Changing a minibinder against a Bacteroidota ester cyclase

The target was an ester cyclase from Bacteroidota, or possibly one domain of it: MIAIDSKKFVQEYFDAISGKPKTPALLGEYISDAELIEHIMVFENAFPNYDLLADDFICEDNKVVVRARAKGKHQGDLMGIAPTGMPIDLPFVIIYEISNEKISKGWLFYDSKVLMDQLGLGSSN

The starting design was a minibinder of 84 residues: MSEEMLSRLFDLLLELLKDGGSLEMENFNKDGPPNIVIEYDKKKNLATIRPEDEKEELPEEVKESFRRIAEKRGLKFKAEDSNV

Predicted starting complex, target first:
């Protein structure tokens, strides 16, 4: 029961923001962790309206693990990196902890070299 | 998190690392555990974990859990925070 509700909540969250402009107010409807909201806003600035695509879910108690992809185009500043115009399709895994019906903590795993390569900042070709 | 969930998480992380590489964990809660780096060397069949910040030490329980999970899958395992 609880695991099904947690998966449904995260699916609704992805549906609410995937491919759409992300704002602190909208994110705050799903997330209580200000640092996670800030991270998302940095990424939204760099990749306006980026898609979030969930591929796998693992649910236990109040934790949800999602294997997902972030898809977008690099059209804004990314922590000092000028926009490259390059598309990304960045696989990642994130652990959400849900408390008081909101995402209260997050742990993100991704390969930064994959991101840099997709932006054309790693190896040529 | 139960050992069963950690084991399933490890499988998802290996999917990201299947051709070799390095994953950085970003913790968005400043009171949470230290950030870790998980690496897989395909040639050596070796999984490595280490703290992102050299001044940090990984909890022994975390290292032992990852070691058991990796070794069950036939991987060699190393924790690189270098203090015994």
């Amino acid at each position: 029961m609880i695991a099904i509700d947690s998966k449904k909540f995260v699916q609704e969250y992805f549906d609410a923001i995937s491919g759409k402009p992300k704002t602190p107010a909208l994110l705050g409807e799903y997330i209580s962790d200000a640092e996670l909201i800030e991270h998302i806003m940095v990424f939204e600035n760099a990749f306006p309206n980026y898609d979030l695509l969930a591929d796998d879910f693992i649910c236990e108690d109040n934790k949800v693990v999602v294997r997902a992809r972030a898809k977008g185009k690099h059209q804004g500043d990314l922590m000092g990196i000028a926009p490259t115009g390059m598309p990304i399709d960045l696989p990642f895994v994130i652990i959400y902890e849900i408390s008081n019906e909101k995402i209260s903590k997050g742990w993100l795993f991704y390969d930064s070299k994959v991101l840099m390569d997709q932006l054309g900042l790693g190896s040529s070709n | 998190m139960s050992e069963e969930m950690l084991s399933r998480l490890f499988d998802l992380l290996l999917e990201l690392l299947k051709d070799g590489g390095s994953l950085e964990m970003e913790n968005f809660n400043k009171d949470g555990p230290p950030n870790i780096v998980i690496e897989y060397d395909k040639k050596k069949n070796l999984a490595t974990i280490r703290p992102e910040d050299e001044k940090e030490e990984l909890p022994e329980e975390v290292k032992e859990s990852f070691r058991r999970i990796a070794e069950k899958r036939g991987l060699k395992f190393k924790a690189e925070d270098s203090n015994v």

The site lay mostly on the target's β-strands. The binder's first helix rested across target Ile58, Val65, Arg67, Val93, Ile95 and Phe109. Its first strand ran alongside a target strand, with Glu24, Glu26 and Phe28 forming backbone hydrogen bonds to target Tyr110, Leu108 and Gly106, respectively. Phe28 also reached a helix carrying target Leu36 and His39.

All structures and binding effects described here were predicted by computation, and none was measured. Each candidate was made from, and compared with, the working design, meaning the best design up to that point. Residues belong to the binder unless marked as the target's.

1. Leu12Ala/Pro33Met was predicted to be beneficial. Leu12, in the first helix, had lain against target Asp56, Ile58 and Arg67, whereas alanine only grazed target Ile58, Arg67 and Val93. In a loop, Pro33 had brushed target Trp107, and methionine found no lasting partner. Elsewhere, Glu24 gained a hydrogen bond to target Ser112 and Asn29 met target Trp107, while Met1 left target Ile95. A small side chain may have let the helix settle more comfortably on a partly charged patch, but neither change was tested alone. Both entered the working design.

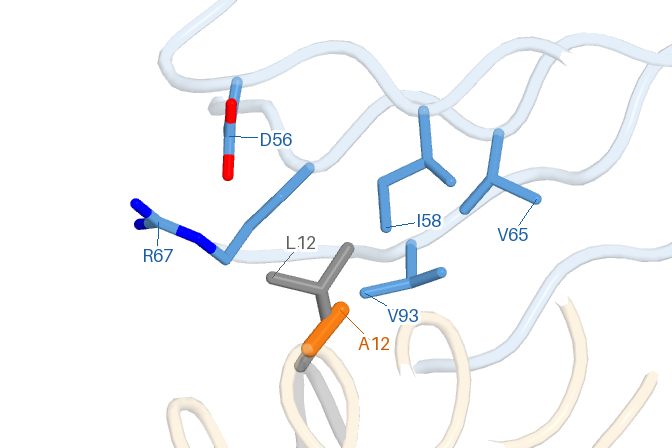
Leu12Ala is shown with the old side chain in gray, the new one in orange, and target Asp56, Ile58, Val65, Arg67 and Val93 in blue. Each close-up shows one of several predicted models, with close polar atoms joined by dashes; the text counts only contacts that most of the models share.

2. With Met25Tyr/Ile38Phe, predicted affinity fell. Tyrosine kept the contacts that Met25, in the first strand, had made with target Trp107 and Phe109, and added a hydrogen bond to the tryptophan. In the second strand, however, phenylalanine lost the contact between Ile38 and target Phe109. Asn29 also parted from target Trp107, although Met1 regained target Ile95 and Glu24 added a hydrogen bond to target Tyr110. Two new rings may have been too bulky to fit around the same target phenylalanine. The pair was discarded.

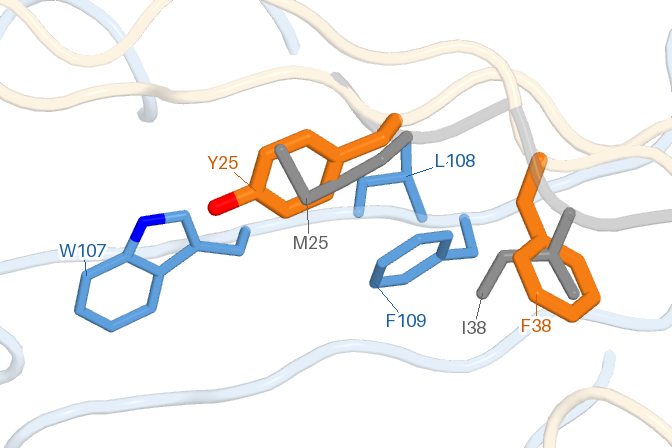
Met25Tyr/Ile38Phe is shown beside target Trp107, Leu108 and Phe109.

3. Glu56Asp was predicted to be neutral. The change shortened a loop side chain while preserving its negative charge, and neither version made sustained contact with the target, so there was little at the interface for it to alter. The working design kept Glu56.

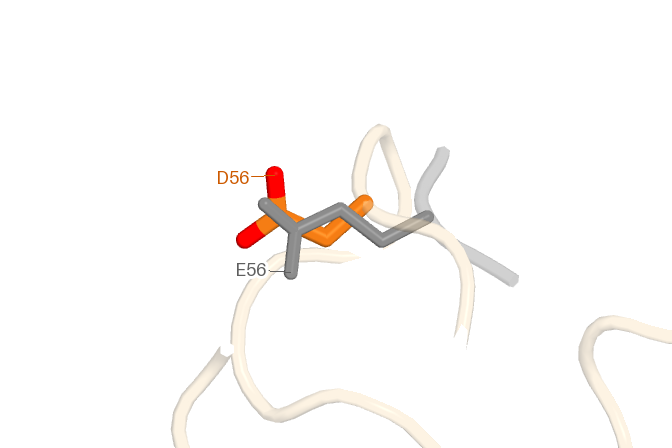
Glu56Asp is shown with no target residue near enough to be drawn.

4. Leu13Met was expected to help. Leucine at this position in the first helix had touched target Val93 and Phe109, and methionine retained only the latter. Met1 returned to target Ile95, while Lys30 lost contact with target Glu35. The contacts alone did not explain the gain, though a flexible, unbranched side chain containing sulfur may have fitted the aromatic ring better. Met13 was carried forward.

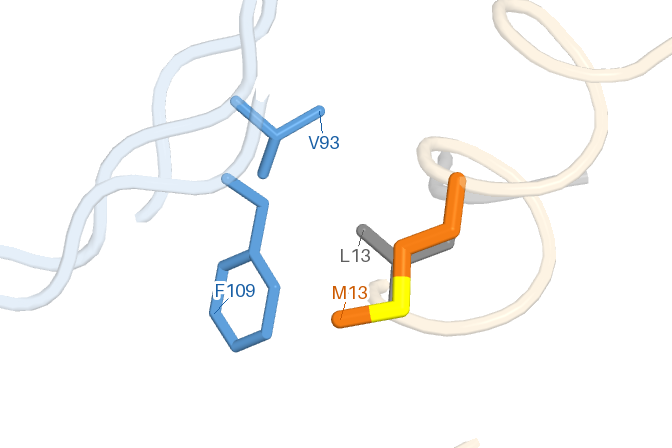
Leu13Met appears with target Val93 and Phe109.

5. Asn29Asp was predicted to be deleterious. From the loop after the first strand, Asn29 had touched target Lys105 and Trp107 and formed a hydrogen bond to the backbone of target Gly106. Aspartate kept only the lysine contact. The two side chains have similar shapes, but an amide can donate a hydrogen bond and a carboxylate cannot. That loss probably outweighed any attraction to the lysine's positive charge, and Asn29 stayed.

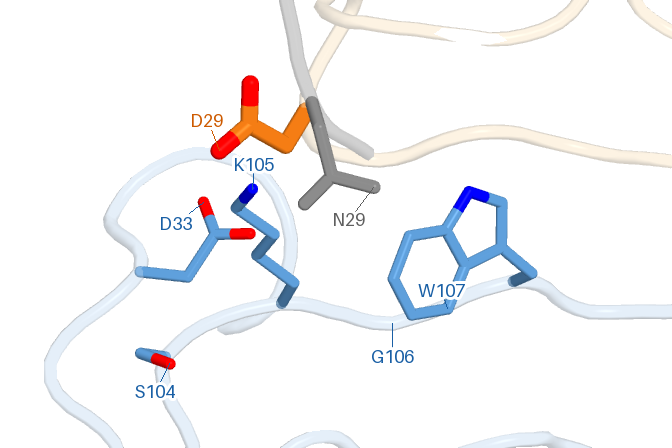
Asn29Asp is shown among target Asp33, Ser104, Lys105, Gly106 and Trp107.

6. Met5Leu/Asn35Pro lowered predicted affinity. Near the start of the first helix, Met5 had lain against target Ile58, Cys59, Glu60 and Lys63, and leucine kept all but the cysteine. Loop position 35 stayed clear of the target with either residue. The cost could have come from altered packing at position 5 or from proline restricting the loop's backbone, and this candidate could not separate the two. The working design was unchanged.

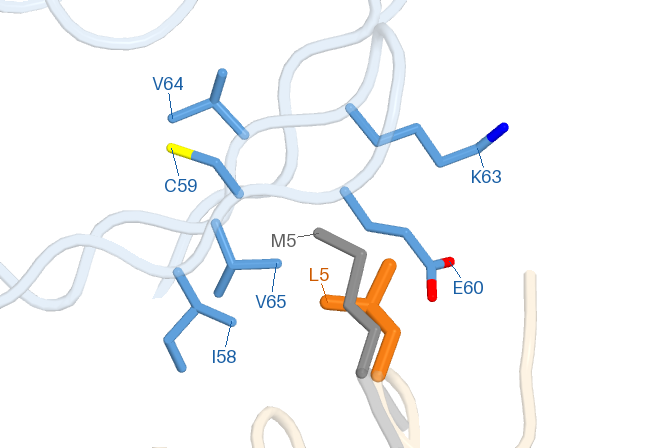
Met5Leu is shown with target Ile58, Cys59, Glu60, Lys63, Val64 and Val65.

7. Arg8Pro was expected to hurt badly. Proline preserved arginine's contact with target Ile58 and added target Val65, but the surrounding contacts shifted. Ser2 lost its hydrogen bonding to target Glu60, Met5 exchanged target Ile58 for target Ile95, Met1 reached target Trp107, and Leu9 met target Phe109. Proline lacks the backbone amide hydrogen that holds a helical turn together, so it probably distorted the first helix and displaced the start of the chain. It was not kept.

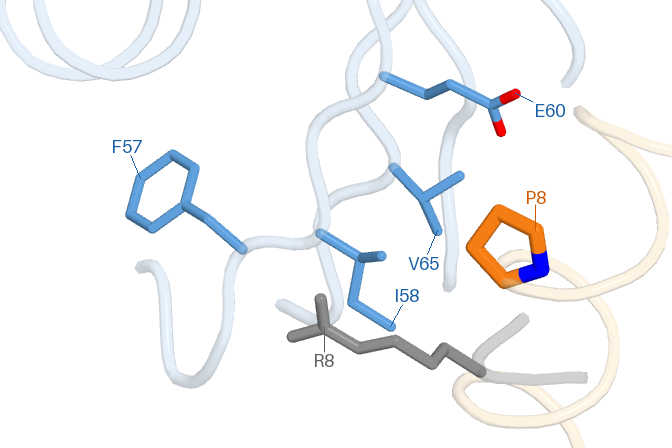
Arg8Pro appears beside target Phe57, Ile58, Glu60 and Val65.

8. Arg8Asp left predicted affinity about the same. Aspartate touched target Ile58 as arginine had, despite being shorter and opposite in charge. This tolerance suggested that the previous candidate had suffered from proline's effect on the backbone more than from the removal of arginine. Arg8 remained in the working design.

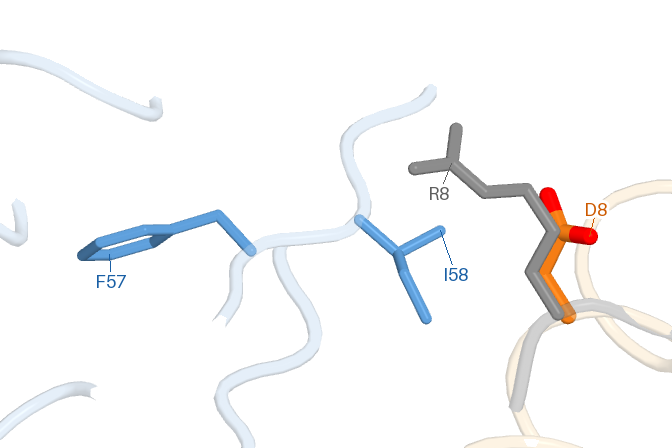
Arg8Asp is shown next to target Phe57 and Ile58.

9. Predicted affinity fell sharply with Leu9Tyr/Phe28Tyr. Leu9, in the first helix, had rested on target Val65 and Ile95. Phe28, at the end of the first strand, had nestled among target Glu35, Leu36, His39, Gly106 and Leu108. The candidate could not be placed reliably on the target, so its new contacts were unknown. Each change brought a hydroxyl group into largely nonpolar packing, and position 9 also gained considerable bulk, so either could have been responsible. Both were dropped.

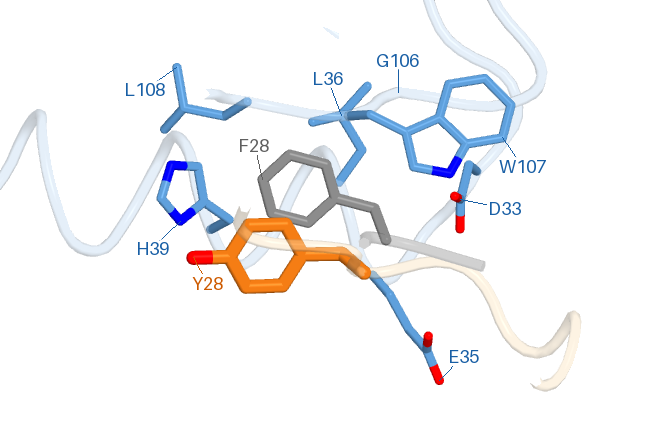
Phe28Tyr is shown with nearby target residues, including Glu35, Leu36, His39 and Leu108.

10. Met1Ile/Met5Trp was predicted to be strongly deleterious. Isoleucine lost the contact that Met1 had made with target Ile95. Tryptophan now touched that residue and kept target Lys63, but gave up target Ile58, Cys59 and Glu60. Ser2 lost its backbone hydrogen bond to target Glu60, while Lys30 regained target Glu35. The large indole ring may have pushed the start of the helix out of position, although the first change could also have contributed. Neither was retained.

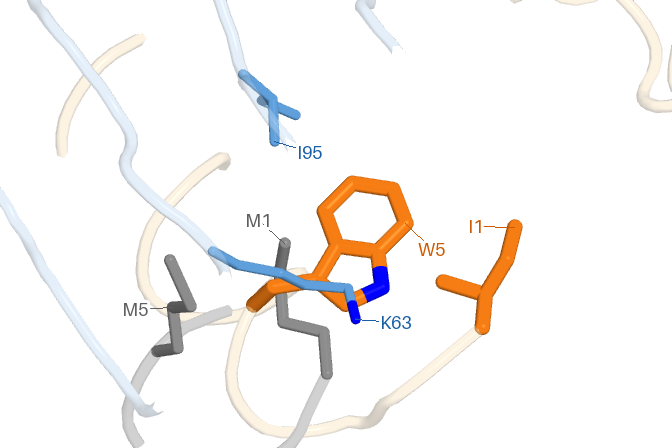
Met1Ile/Met5Trp is shown with target Lys63 and Ile95, with the old binder laid onto the new pose.

11. With Met5Leu/Asn27Gln, predicted affinity rose. Leu5 kept target Glu60 and Lys63 but lost target Ile58 and Cys59. In the first strand, Gln27 still leaned on target Trp107, though without asparagine's hydrogen bond. Nearby, Asn29 let go of target Gly106 and Trp107, forming hydrogen bonds instead from its own backbone to target Glu35 and from its side chain to the backbone of target Ser104. Ala12 settled against target Val93, and Leu9 left target Val65. Since Met5Leu had also been part of the unfavorable sixth candidate, the gain may have come from Gln27 and the rearranged loop, or leucine may have had a benefit that Pro35 masked. Both changes joined the working design.

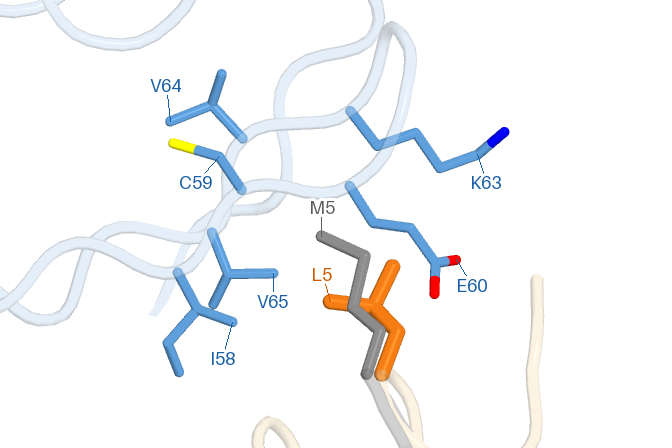
Met5Leu appears among target Ile58, Cys59, Glu60, Lys63, Val64 and Val65.

12. Leu23Lys/Glu26Leu was expected to hurt severely. Both positions lay in the first strand. Leu23 had rested against target Phe109, Tyr110 and Asp111, while Glu26 had formed a hydrogen bond to target His39 and both touched and paired its backbone with target Leu108. No dependable arrangement of the new complex emerged. Putting a charge beside aromatic residues and removing the histidine's polar partner were both plausible costs, and the pair was set aside.

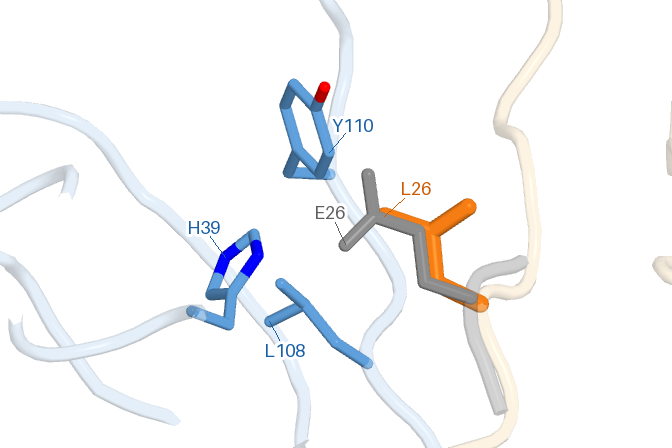
Glu26Leu is shown with target His39, Leu108 and Tyr110.

13. Leu16Glu/Phe28Asn caused a large fall in predicted affinity. Leu16, in the first helix, had contacted target Arg67, Pro91, Phe92 and Val93, and Phe28 had filled the space between the target's helix and strand. The modelled placement was too uncertain to give new contacts. Replacing two well-packed hydrophobic side chains with polar ones probably removed much of the benefit of burying these surfaces, though the share of each was unknown. The working design stayed as it was.

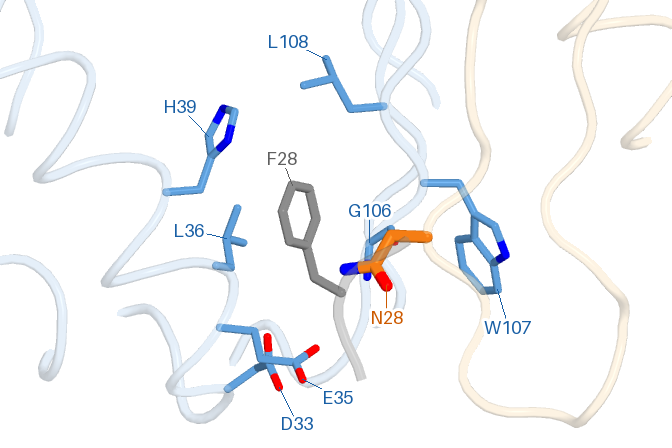
Phe28Asn is shown with the candidate laid onto the earlier design's pose, near target Glu35, Leu36, His39, Gly106 and Leu108.

14. Phe28Trp was predicted to be deleterious. Tryptophan kept all of phenylalanine's partners, reached target Ile94 and added a backbone hydrogen bond to target Lys105. Glu26 also gained packing and a hydrogen bond with target Tyr110. These richer contacts did not account for the outcome. The larger ring may have fitted only with some strain, since touching more residues need not mean fitting them better. Phe28 was retained.

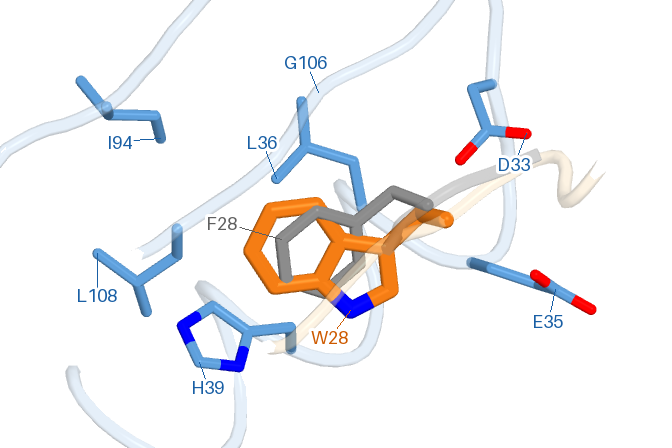
Phe28Trp appears with surrounding target residues, including Leu36, His39, Ile94 and Leu108.

15. Pro51Val made no appreciable difference to predicted affinity. Neither residue engaged the target from this position in the third strand, and valine, which generally suits β-strands, was apparently accommodated by the fold. The change was not carried forward.

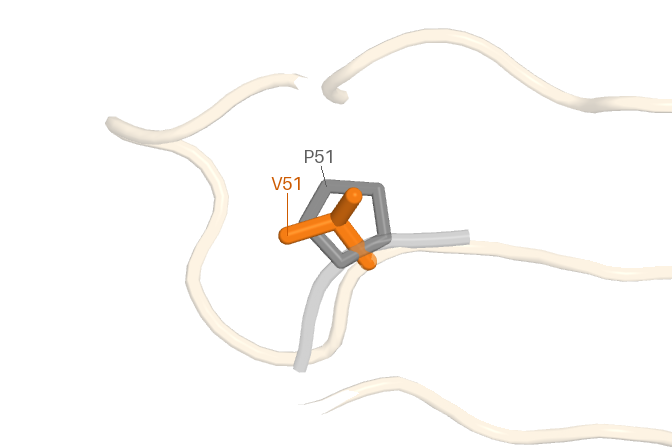
Pro51Val is shown without target residues, as none lay close enough to draw.

16. Leu23His was predicted to be highly deleterious. Leucine had contacted target Phe109, Tyr110 and Asp111, but with histidine the binder had no trustworthy position on the target. A polar, rigid ring was probably a poor substitute for leucine's nonpolar surface. This single change also suggested that lysine at the same position could have been enough to spoil the twelfth candidate, without showing that Glu26Leu was harmless. Leu23 stayed.

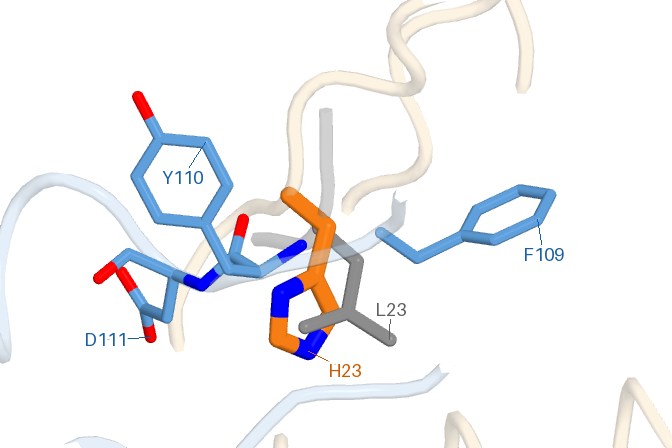
Leu23His is shown beside target Phe109, Tyr110 and Asp111.

17. Leu16Val/Glu71Lys was predicted to be neutral. The shorter valine kept target Arg67 and Pro91 but no longer reached target Phe92 and Val93, while Leu9 recovered target Val65. Position 71, in the second helix, had no persistent target partner with either charge. Position 16 therefore seemed to tolerate a smaller hydrophobic residue, although the two changes could have offset each other. Neither was adopted.

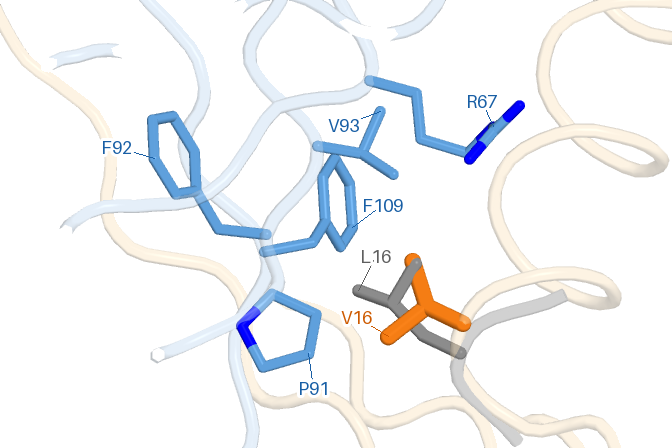
Leu16Val appears with target Arg67, Pro91, Phe92, Val93 and Phe109.

The best design overall was the eleventh candidate, which carried Met5Leu/Leu12Ala/Leu13Met/Asn27Gln/Pro33Met relative to the start. Its predicted affinity was far higher than that of the starting design, and its interface was modelled with confidence.

Its sequence was: MSEELLSRLFDAMLELLKDGGSLEMEQFNKDGMPNIVIEYDKKKNLATIRPEDEKEELPEEVKESFRRIAEKRGLKFKAEDSNV

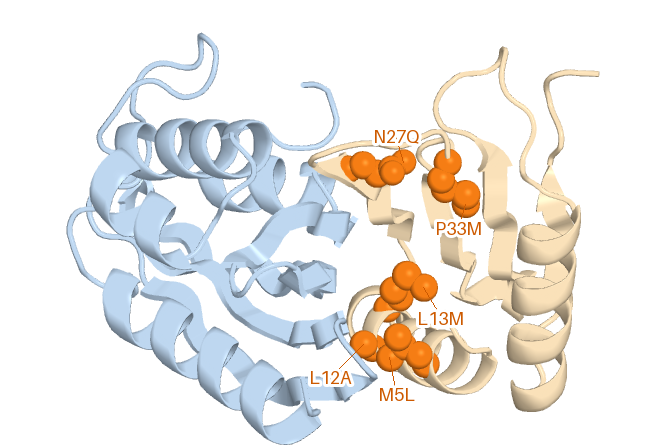
The whole final complex is shown with the target in pale blue, the binder in pale orange, and the side chains that differ from the start as orange spheres.

The predictions favored a binder that paired a strand with the target's own, through the backbones of positions 24, 26 and 28, with well-fitted hydrophobic side chains near each end. Leucine was preferred at 23, beside target Phe109 and Tyr110, and phenylalanine at 28, between target Leu36, His39 and Leu108, where even tryptophan did less well. Between them, the best design had Met25 and Gln27 against target Trp107, and Glu26 hydrogen-bonded to target His39. Just past the strand, position 29 favored an amide able to donate a hydrogen bond to the target's backbone.

Along the first helix, the predictions favored small or medium nonpolar side chains. Methionine at 13, against target Phe109, was the only improvement isolated by a single change, while Leu5 and Ala12 each arrived with a partner. Leu9 covered target Ile95, position 16 appeared to accept leucine or valine, and position 8 tolerated either charge. Changes away from the interface, at 51, 56 and 71, offered no evident gain.

The predictions argued most directly against proline at 8, histidine at 23, tryptophan at 28 and aspartate at 29. With less certainty, because the changes came in pairs, they also disfavored aromatic bulk at 5, 9, 25 and 38, and charged or polar replacements for the hydrophobic residues at 16 and 28.